The target was a putative endonuclease from Bacteroidota: MKTLGTHNYYVYILTNKTKTVLYTGVNNDLKNRLYWHKNPEAVEKSFTSRYKCFYLIYFEHFGDIETAINREKQIKGWTRQKKENLIKEFNPDWKFLNEEIE

The starting binder was a nanobody, numbered sequentially along its chain: QVQLQESGGGLVQAGGSLRLSCAASGRTARFISMGWYRQAPGKEREFVATITFGGYPEYADSVKGRFTISRDNAKNTVYLQMNSLKPEDTAVYYCAAEQPLRFVVPGGTIEEYTYWGQGTQVTVSS

The predicted pose of the binder on its target:
């Protein structure tokens, strides 16, 4: 079965505590990526560290890396309003999903 | 737990079209991806298409350009529009709903799991 197989890619949106900055990313281990964002000493020069974008508010899962990269590129090209529209449909209360993921 | 109900299968001539539907019910997170797999006699179940909650599709190479997946989040329903059907598309088509991450929320845990429908037969003749 494909769904929780060997190839798991995530396109995600992070925000800061005041929900004023958005960051779009892609990776293959969302739990590990959220750990490193919370511990900025390991990534001193990253955008997320600089702007305190540690809080997950949106994600999508893909089995294919090319599809995930294309989706990340698409979302990065959106206006803020278009990203907010997607977030509102997915997570209308802008809950920080980090605390819910094990 | 999630229940999936497929519909729309049947017999069609080559070059024809069918539209499959899959409605999800039960305890689902909004974050679930939905899609279609198929299994021909004597073969392993193979990926056809998935679509994320945000509406971004992923297709197997064998169906790109002929099949279109879509979803209606208000109805928890995913659709597969199958055009230009070929005899090699003959298979049982299974709806799948994929919860890729474990969530711990007030009231319980939403598990990493794949839910499967019972399947619907698609037969493409001559």
């Amino acid at each position: 079965m494909k769904t929780l197989g060997t190839h798991n890619y995530y396109v995600y949106i992070l925000t800061n505590k005041t929900k004023t900055v958005l960051y779009t990313g892609v990776n293959n281990d969302l739990k590990n990526r959220l750990y490193w964002h919370k511990n900025p000493e390991a990534v001193e020069k990253s955008f997320t560290s600089r702007y305190k974008c540690f809080y997950l508010i949106y994600f999508e899962h893909f089995g294919d890396i090319e599809t995930a990269i294309n989706r990340e590129k698409q979302i990065k090209g959106w206006t803020r309003q278009k990203k907010e529209n997607l977030i509102k449909e997915f997570n209308p209360d802008w809950k920080f999903l980090n605390e819910e993921i094990e | 737990q999630v229940q999936l109900q497929e519909s729309g299968g049947g017999l069609v001539q080559a070059g024809g079209s069918l539209r499959l539907s899959c409605a999800a019910s039960g305890r689902t997170a909004r974050f679930i991806s939905m899609g279609w797999y198929r299994q021909a006699p004597g073969k392993e179940r193979e990926f056809v298409a998935t679509i994320t909650f945000g509406g971004y599709p992923e297709y197997a190479d064998s169906v790109k350009g002929r099949f279109t997946i879509s979803r209606d989040n208000a109805k928890n329903t995913v659709y597969l529009q199958m055009n230009s059907l070929k005899p090699e598309d003959t298979a049982v088509y299974y709806c799948a709903a994929e919860q890729p991450l474990r969530f711990v929320v007030p009231g319980g845990t939403i598990e990493e799991y794949t839910y499967w429908g019972q399947g619907t037969q698609v037969t493409v003749s001559s």

Every structure and binding effect described here was computed rather than measured.

In simulations of the complex, the R30V/P100Q variant was predicted to bind about as favorably as the starting design, which remained the running best. Binder R30 had hydrogen-bonded to the backbone of target F90, whereas valine simply lay against that residue. Binder position 100 moved from target H61 to F59 as the pose shifted, and the exchanged contacts apparently balanced out.

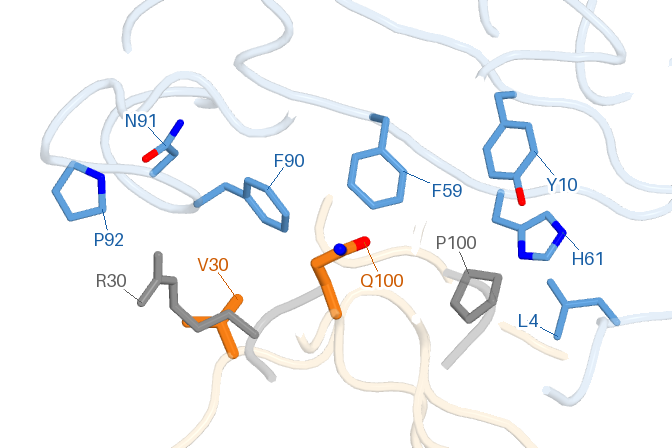
Binder mutations R30V and P100Q, with old side chains in gray, new ones in orange and target residues, including F59, H61 and F90, in blue. These views use one predicted model apiece and draw its polar contacts as dashes; the text counts only contacts that most of the models share.

The predicted affinity of the P57A/P100E variant came out far behind the running best. Binder P57 had made no steady contact, while P100 had rested on target H61. The variant could not be placed reliably on the target. Losing two prolines may have loosened CDR2 and CDR3, although neither mutation was isolated.

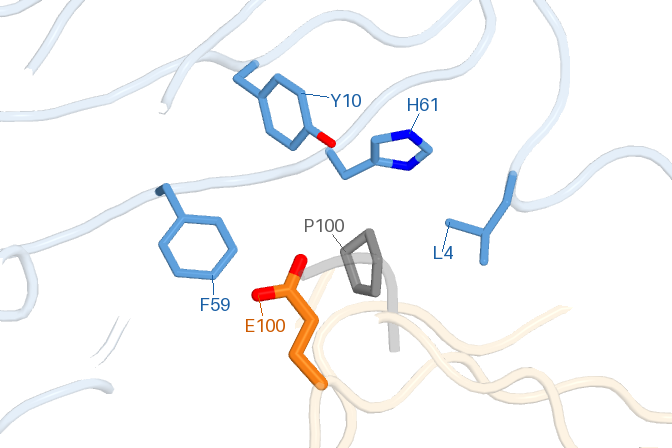
P100E overlaid on the earlier pose, near target Y10, F59 and H61.

The computed effect of F103I/E112L on binding was an improvement, and this variant became the running best. Binder I103 kept the contact with target F59 but exchanged E100 and I101 for L97 and N98. Binder E112 had lacked a steady partner, whereas leucine lay against target H61, plausibly offering the ring a better nonpolar surface. The pose also shifted, with binder I32 replacing F31 against target F59 and F90, so the gain had several possible sources.

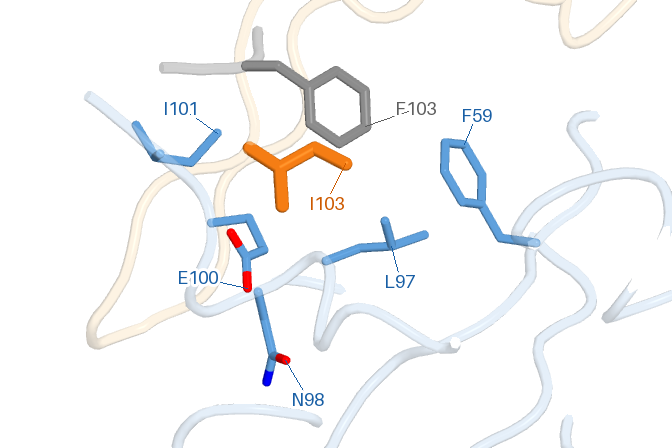
F103I among target F59, L97, N98, E100 and I101.

For S33F/G54K, the predicted binding verdict was strongly unfavorable. Binder S33 had only grazed target K2, and the backbone of binder G54 had hydrogen-bonded to target Y58. No dependable pose emerged. Both mutations added bulk, and a side chain at position 54 may have obstructed the close approach that glycine allowed.

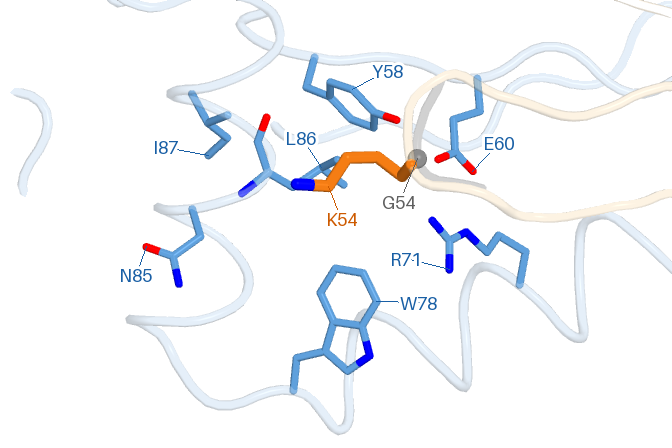
G54K overlaid on the earlier pose, near target Y58, E60, R71 and L86.

With Y56L/G107S, interaction with the target was predicted to be strongly disfavored. Binder Y56 had nestled against target F62, T67, R71 and Q74, while binder G107 had merely brushed target K31 and Y35. The new contacts were uncertain, but leucine might have covered the tyrosine's patch less well than a broad aromatic ring did.

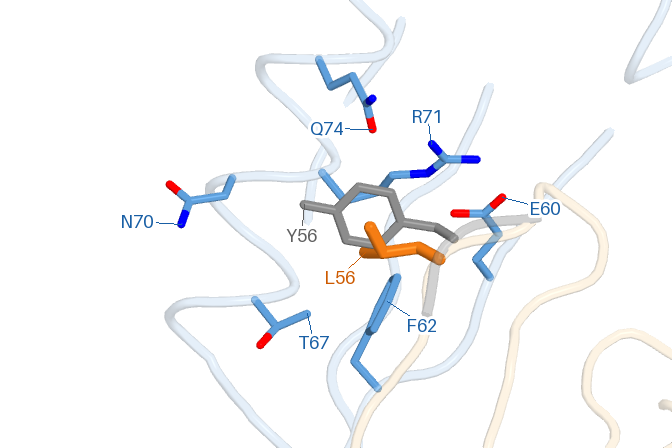
Y56L beside target F62, T67, R71 and Q74.

In simulations, the G54W/V105N variant was predicted to bind far less favorably than the running best. Binder G54 had supplied the backbone hydrogen bond to target Y58, and binder V105 had leaned on target N98 and E99. The variant had no convincing placement. As with lysine, crowding at position 54 was a reasonable suspicion, though the polar asparagine could also have contributed.

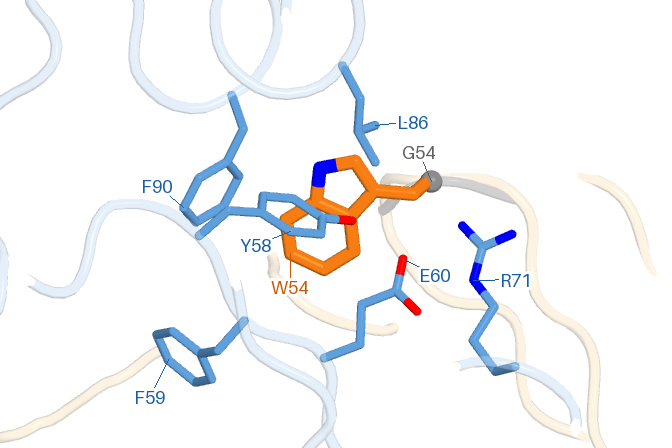
G54W overlaid on the earlier pose, near target Y58, R71, L86 and F90.

The modelled affinity of the G108L/I110V variant came out roughly even with the running best, and neither mutation was kept. Binder G108 had scarcely reached target K31, whereas leucine met target L56. Shortening binder I110 to valine preserved contact with target F59 but gave up Y10 and L30. The nonpolar surface gained at one position may have offset that lost at the other.

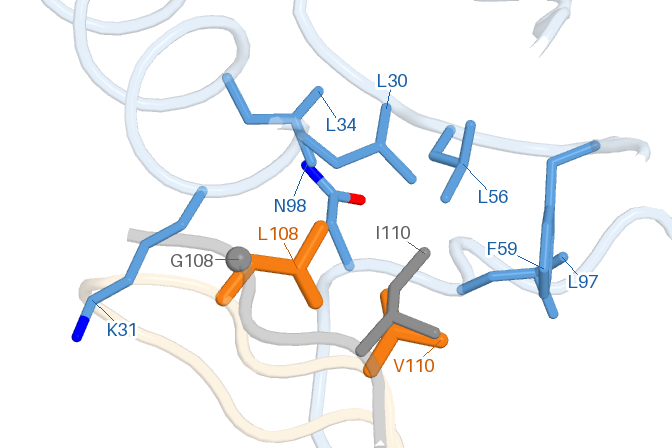
G108L and I110V near target L30, K31, L56 and F59.

The predicted effect of T52V/Y56S on binding was a large reduction. Binder T52 had hydrogen-bonded to target E60 and sat against both E60 and F62. Valine has a similar shape but lacks the hydroxyl, while serine at binder position 56 removed the ring that had covered target F62 and the adjoining helix. Either loss could explain why no trustworthy pose was found.

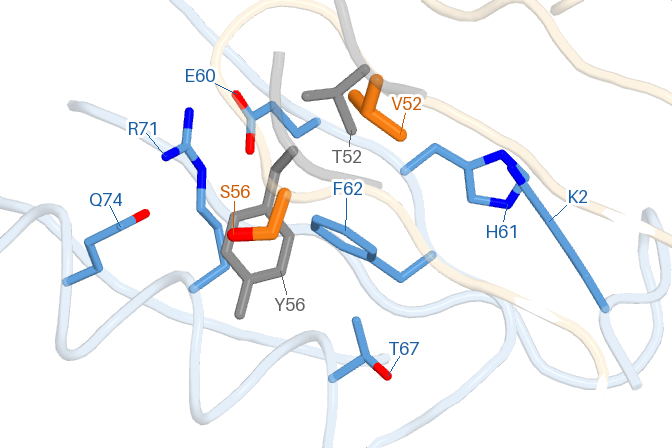
T52V and Y56S overlaid on the earlier pose, near target E60, F62, T67 and R71.

For E98K/L112Y, the computed binding verdict was unfavorable. Binder E98 had lain against target H61 and hydrogen-bonded to it, whereas lysine, which cannot accept a hydrogen bond when charged, hardly reached it. Binder Y112 still contacted that histidine, as leucine had. Elsewhere, binder E58 lost its hydrogen bonds to the backbone of target G63 and D64. These losses may have outweighed a new bond from the binder's G54 backbone to target R71.

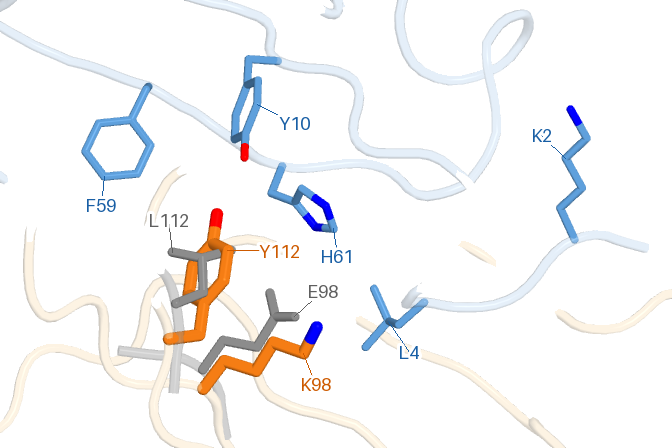
E98K and L112Y near target Y10, F59 and H61.

With F31I/G55R, interaction with the target was predicted to be favored, and both mutations were carried forward. Neither phenylalanine nor isoleucine at binder position 31 made a steady contact. Binder G55 had also lacked a partner, but arginine formed a salt bridge with target E89. That charge pair was the most evident explanation, although binder G54 also gained a backbone hydrogen bond to target R71, and binder L112 reached target Y10.

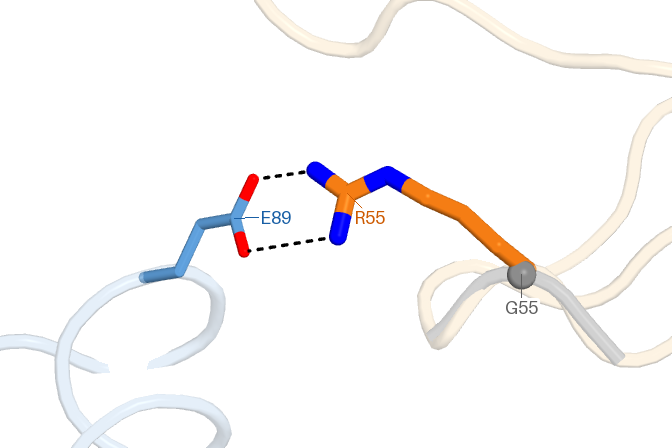
G55R beside target E89.

In simulations, the I110V/L112Y variant was predicted to bind far less favorably than the new running best. Binder I110 had contacted target Y10 and L30, and binder L112 had contacted target Y10 and H61. The variant's own pose was unresolved. Each mutation had appeared in an earlier pairing with a milder outcome, so reshaping both neighbors of target Y10 at once may have been especially disruptive.

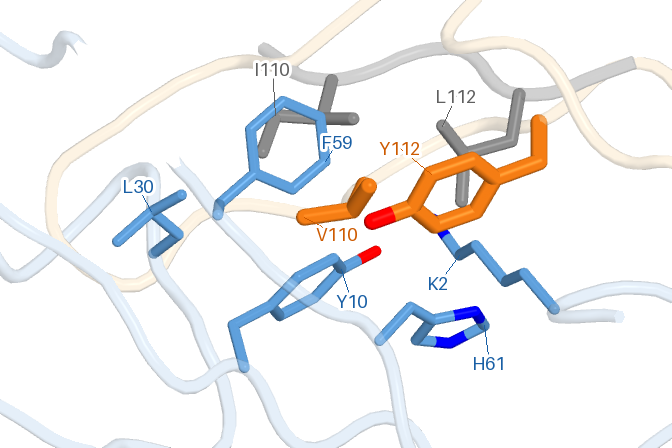
I110V and L112Y overlaid on the earlier pose, near target Y10, L30 and H61.

The computed affinity of the G35A/G108T variant fell far behind the running best. Binder G35 and G108 had only skimmed target M1 and K31, respectively, and the variant yielded no reliable complex. Such slight contacts did not explain so large a loss, which might instead have reflected strain within the nanobody.

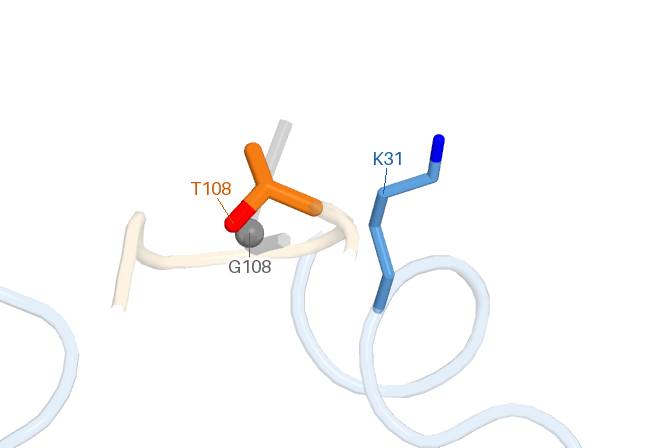
G108T overlaid on the earlier pose, near target K31.

The modelled effect of Y56P/T114A on binding was a large reduction. Binder T114 had made only glancing contact with target M1, whereas binder Y56 had covered target F62, T67, R71 and Q74. Proline removed the aromatic ring and restricted the backbone, making it the likelier cause, though no credible pose was available to support this.

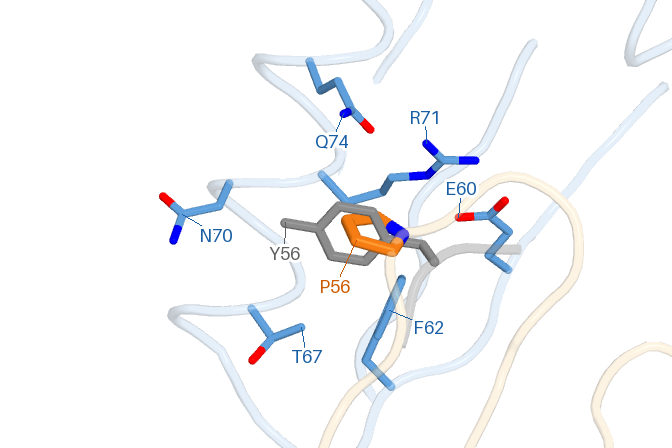
Y56P overlaid on the earlier pose, near target F62, T67, R71 and Q74.

For Y56L/E98S, the predicted binding verdict was strongly unfavorable. The binder gave up both the tyrosine that had lain on target F62 and the glutamate that had hydrogen-bonded to target H61, and its placement became uncertain. Leucine, serine and proline at binder position 56 had all accompanied large losses, suggesting a need for the ring, although each came with a second mutation.

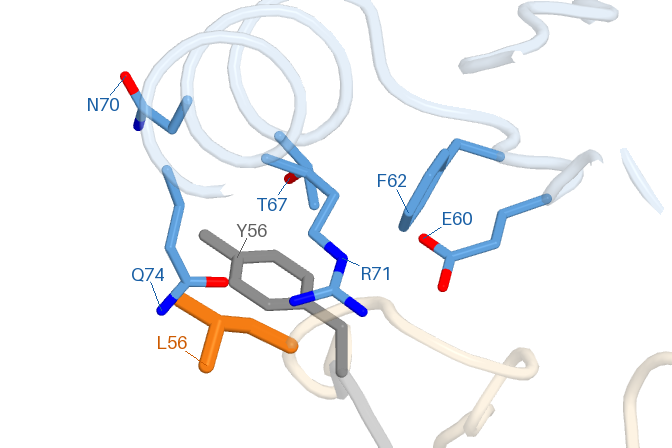
Y56L overlaid on the earlier pose, beside target F62, T67, R71 and Q74.

With T52D/E58N, interaction was predicted to be strongly disfavored. Binder T52 had hydrogen-bonded to target E60, and aspartate would probably repel that acidic partner. Asparagine at binder position 58 removed a negative charge near target D64, but may have been too short to keep the glutamate's hydrogen bonds to the backbone of target G63 and D64. No well-defined complex was obtained.

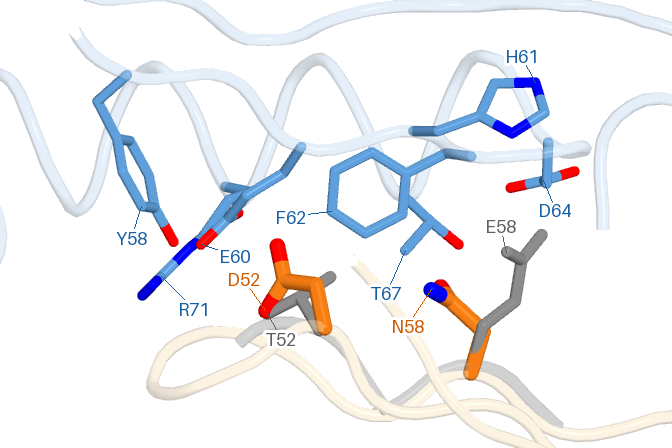
T52D and E58N overlaid on the earlier pose, near target E60, F62 and D64.

In simulations, the G108T/I110P variant was predicted to bind more favorably than the running best and replaced it. Binder position 108 stayed peripheral, grazing target L34 and N98 instead of K31. Binder I110 had contacted target Y10 and L30, whereas proline settled against target L56 and L97, perhaps stiffening CDR3 over these nonpolar residues. Binder R30 also gained contact with target L97 and a salt bridge to target E100, while binder F53 reached target L86. The tolerance of G108T here pointed toward G35A as the earlier liability, without proving it.

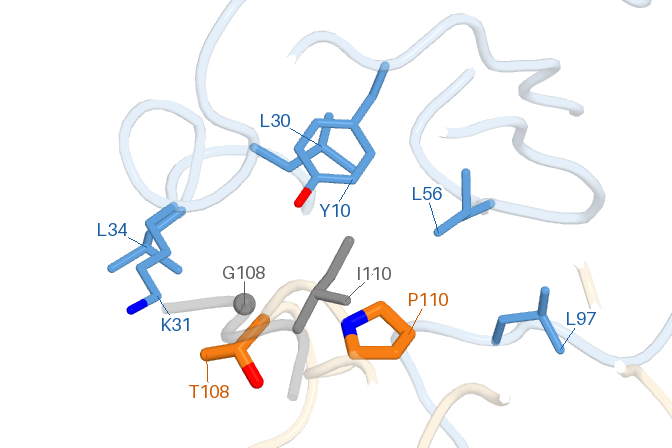
G108T and I110P near target Y10, L30, L34, L56 and L97.

The predicted affinity of the I31F/I103T variant came out behind the running best. Binder position 31 offered little contact with either side chain. Binder I103, however, had lain along target N98 through I101, with backbone hydrogen bonds to target E100 and E102, while threonine only brushed target L97 and E99. The salt bridge from binder R30 to target E100 also disappeared. The smaller, more polar threonine plausibly held the target's C-terminal segment less well.

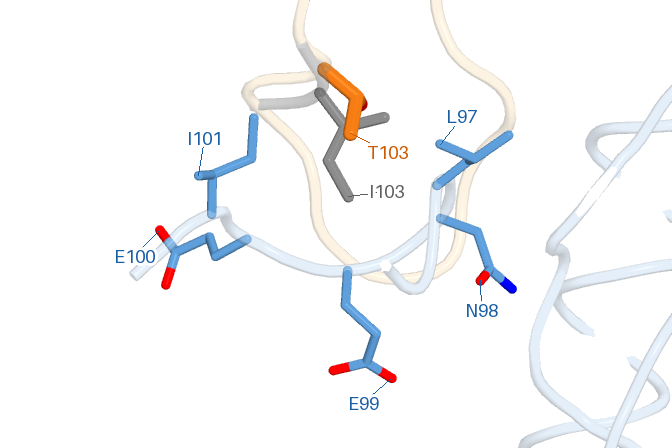
I103T alongside target L97, N98, E99, E100 and I101.

The computed effect of R55G/P110V on binding was a large reduction. Glycine at binder position 55 abolished the salt bridge with target E89. Valine at binder position 110 contacted target L30 and F59 in place of L56 and L97, and binder R30 again lost its salt bridge to target E100. The result was consistent with roles for both the arginine and the proline but did not separate them.

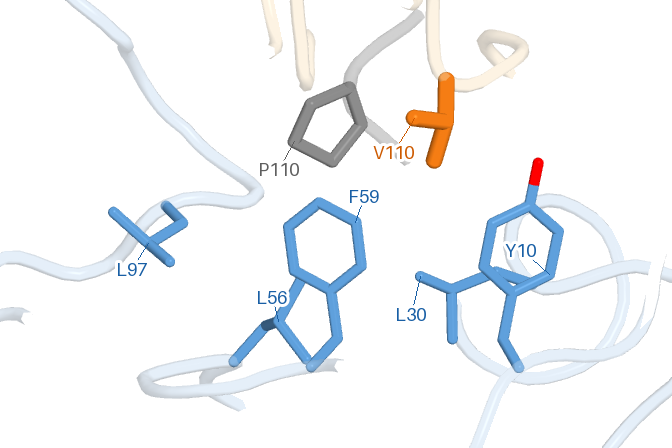
P110V among target Y10, L30, L56, F59 and L97.

The best design overall carried F31I, G55R, F103I, G108T, I110P and E112L, and was predicted to bind far better than the starting design, through a confidently modelled interface.

Its sequence was: QVQLQESGGGLVQAGGSLRLSCAASGRTARIISMGWYRQAPGKEREFVATITFGRYPEYADSVKGRFTISRDNAKNTVYLQMNSLKPEDTAVYYCAAEQPLRIVVPGTTPELYTYWGQGTQVTVSS

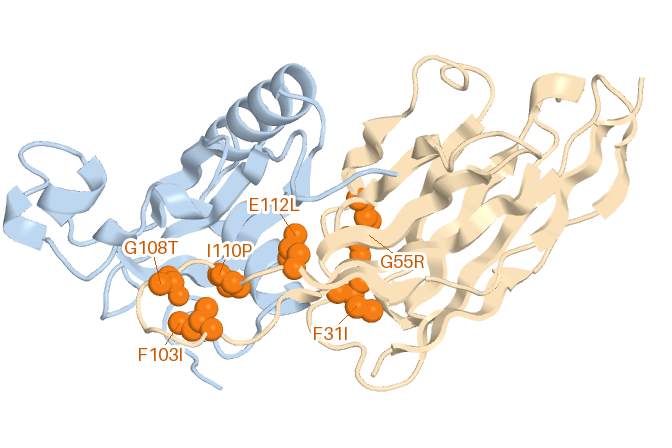
The whole final complex, with the target in pale blue, the binder in pale orange and side chains that differ from the start as orange spheres.

The predictions favored a binder that covered the target's strand residues F59 to F62 while holding the nearby helices and C-terminal segment. In CDR2, this meant a hydroxyl at T52 for target E60, an aromatic ring at Y56 for target F62 and the adjoining helix, glycine at position 54 for close backbone approach, and a positive charge at R55 for target E89. Binder I32 and F53, never varied, provided nonpolar cover for target F90. In CDR3, the favored residues were E98 and L112 against target H61, nonpolar I103 along the C-terminal segment, and P110 against target L56 and L97.

Because mutations always came in pairs, these individual preferences remained inferences. With that caveat, the predictions argued against bulk at binder position 54, valine or an acid at 52, a positive charge at 98, a small polar residue at 103, tyrosine at 112, and removal of Y56 or R55.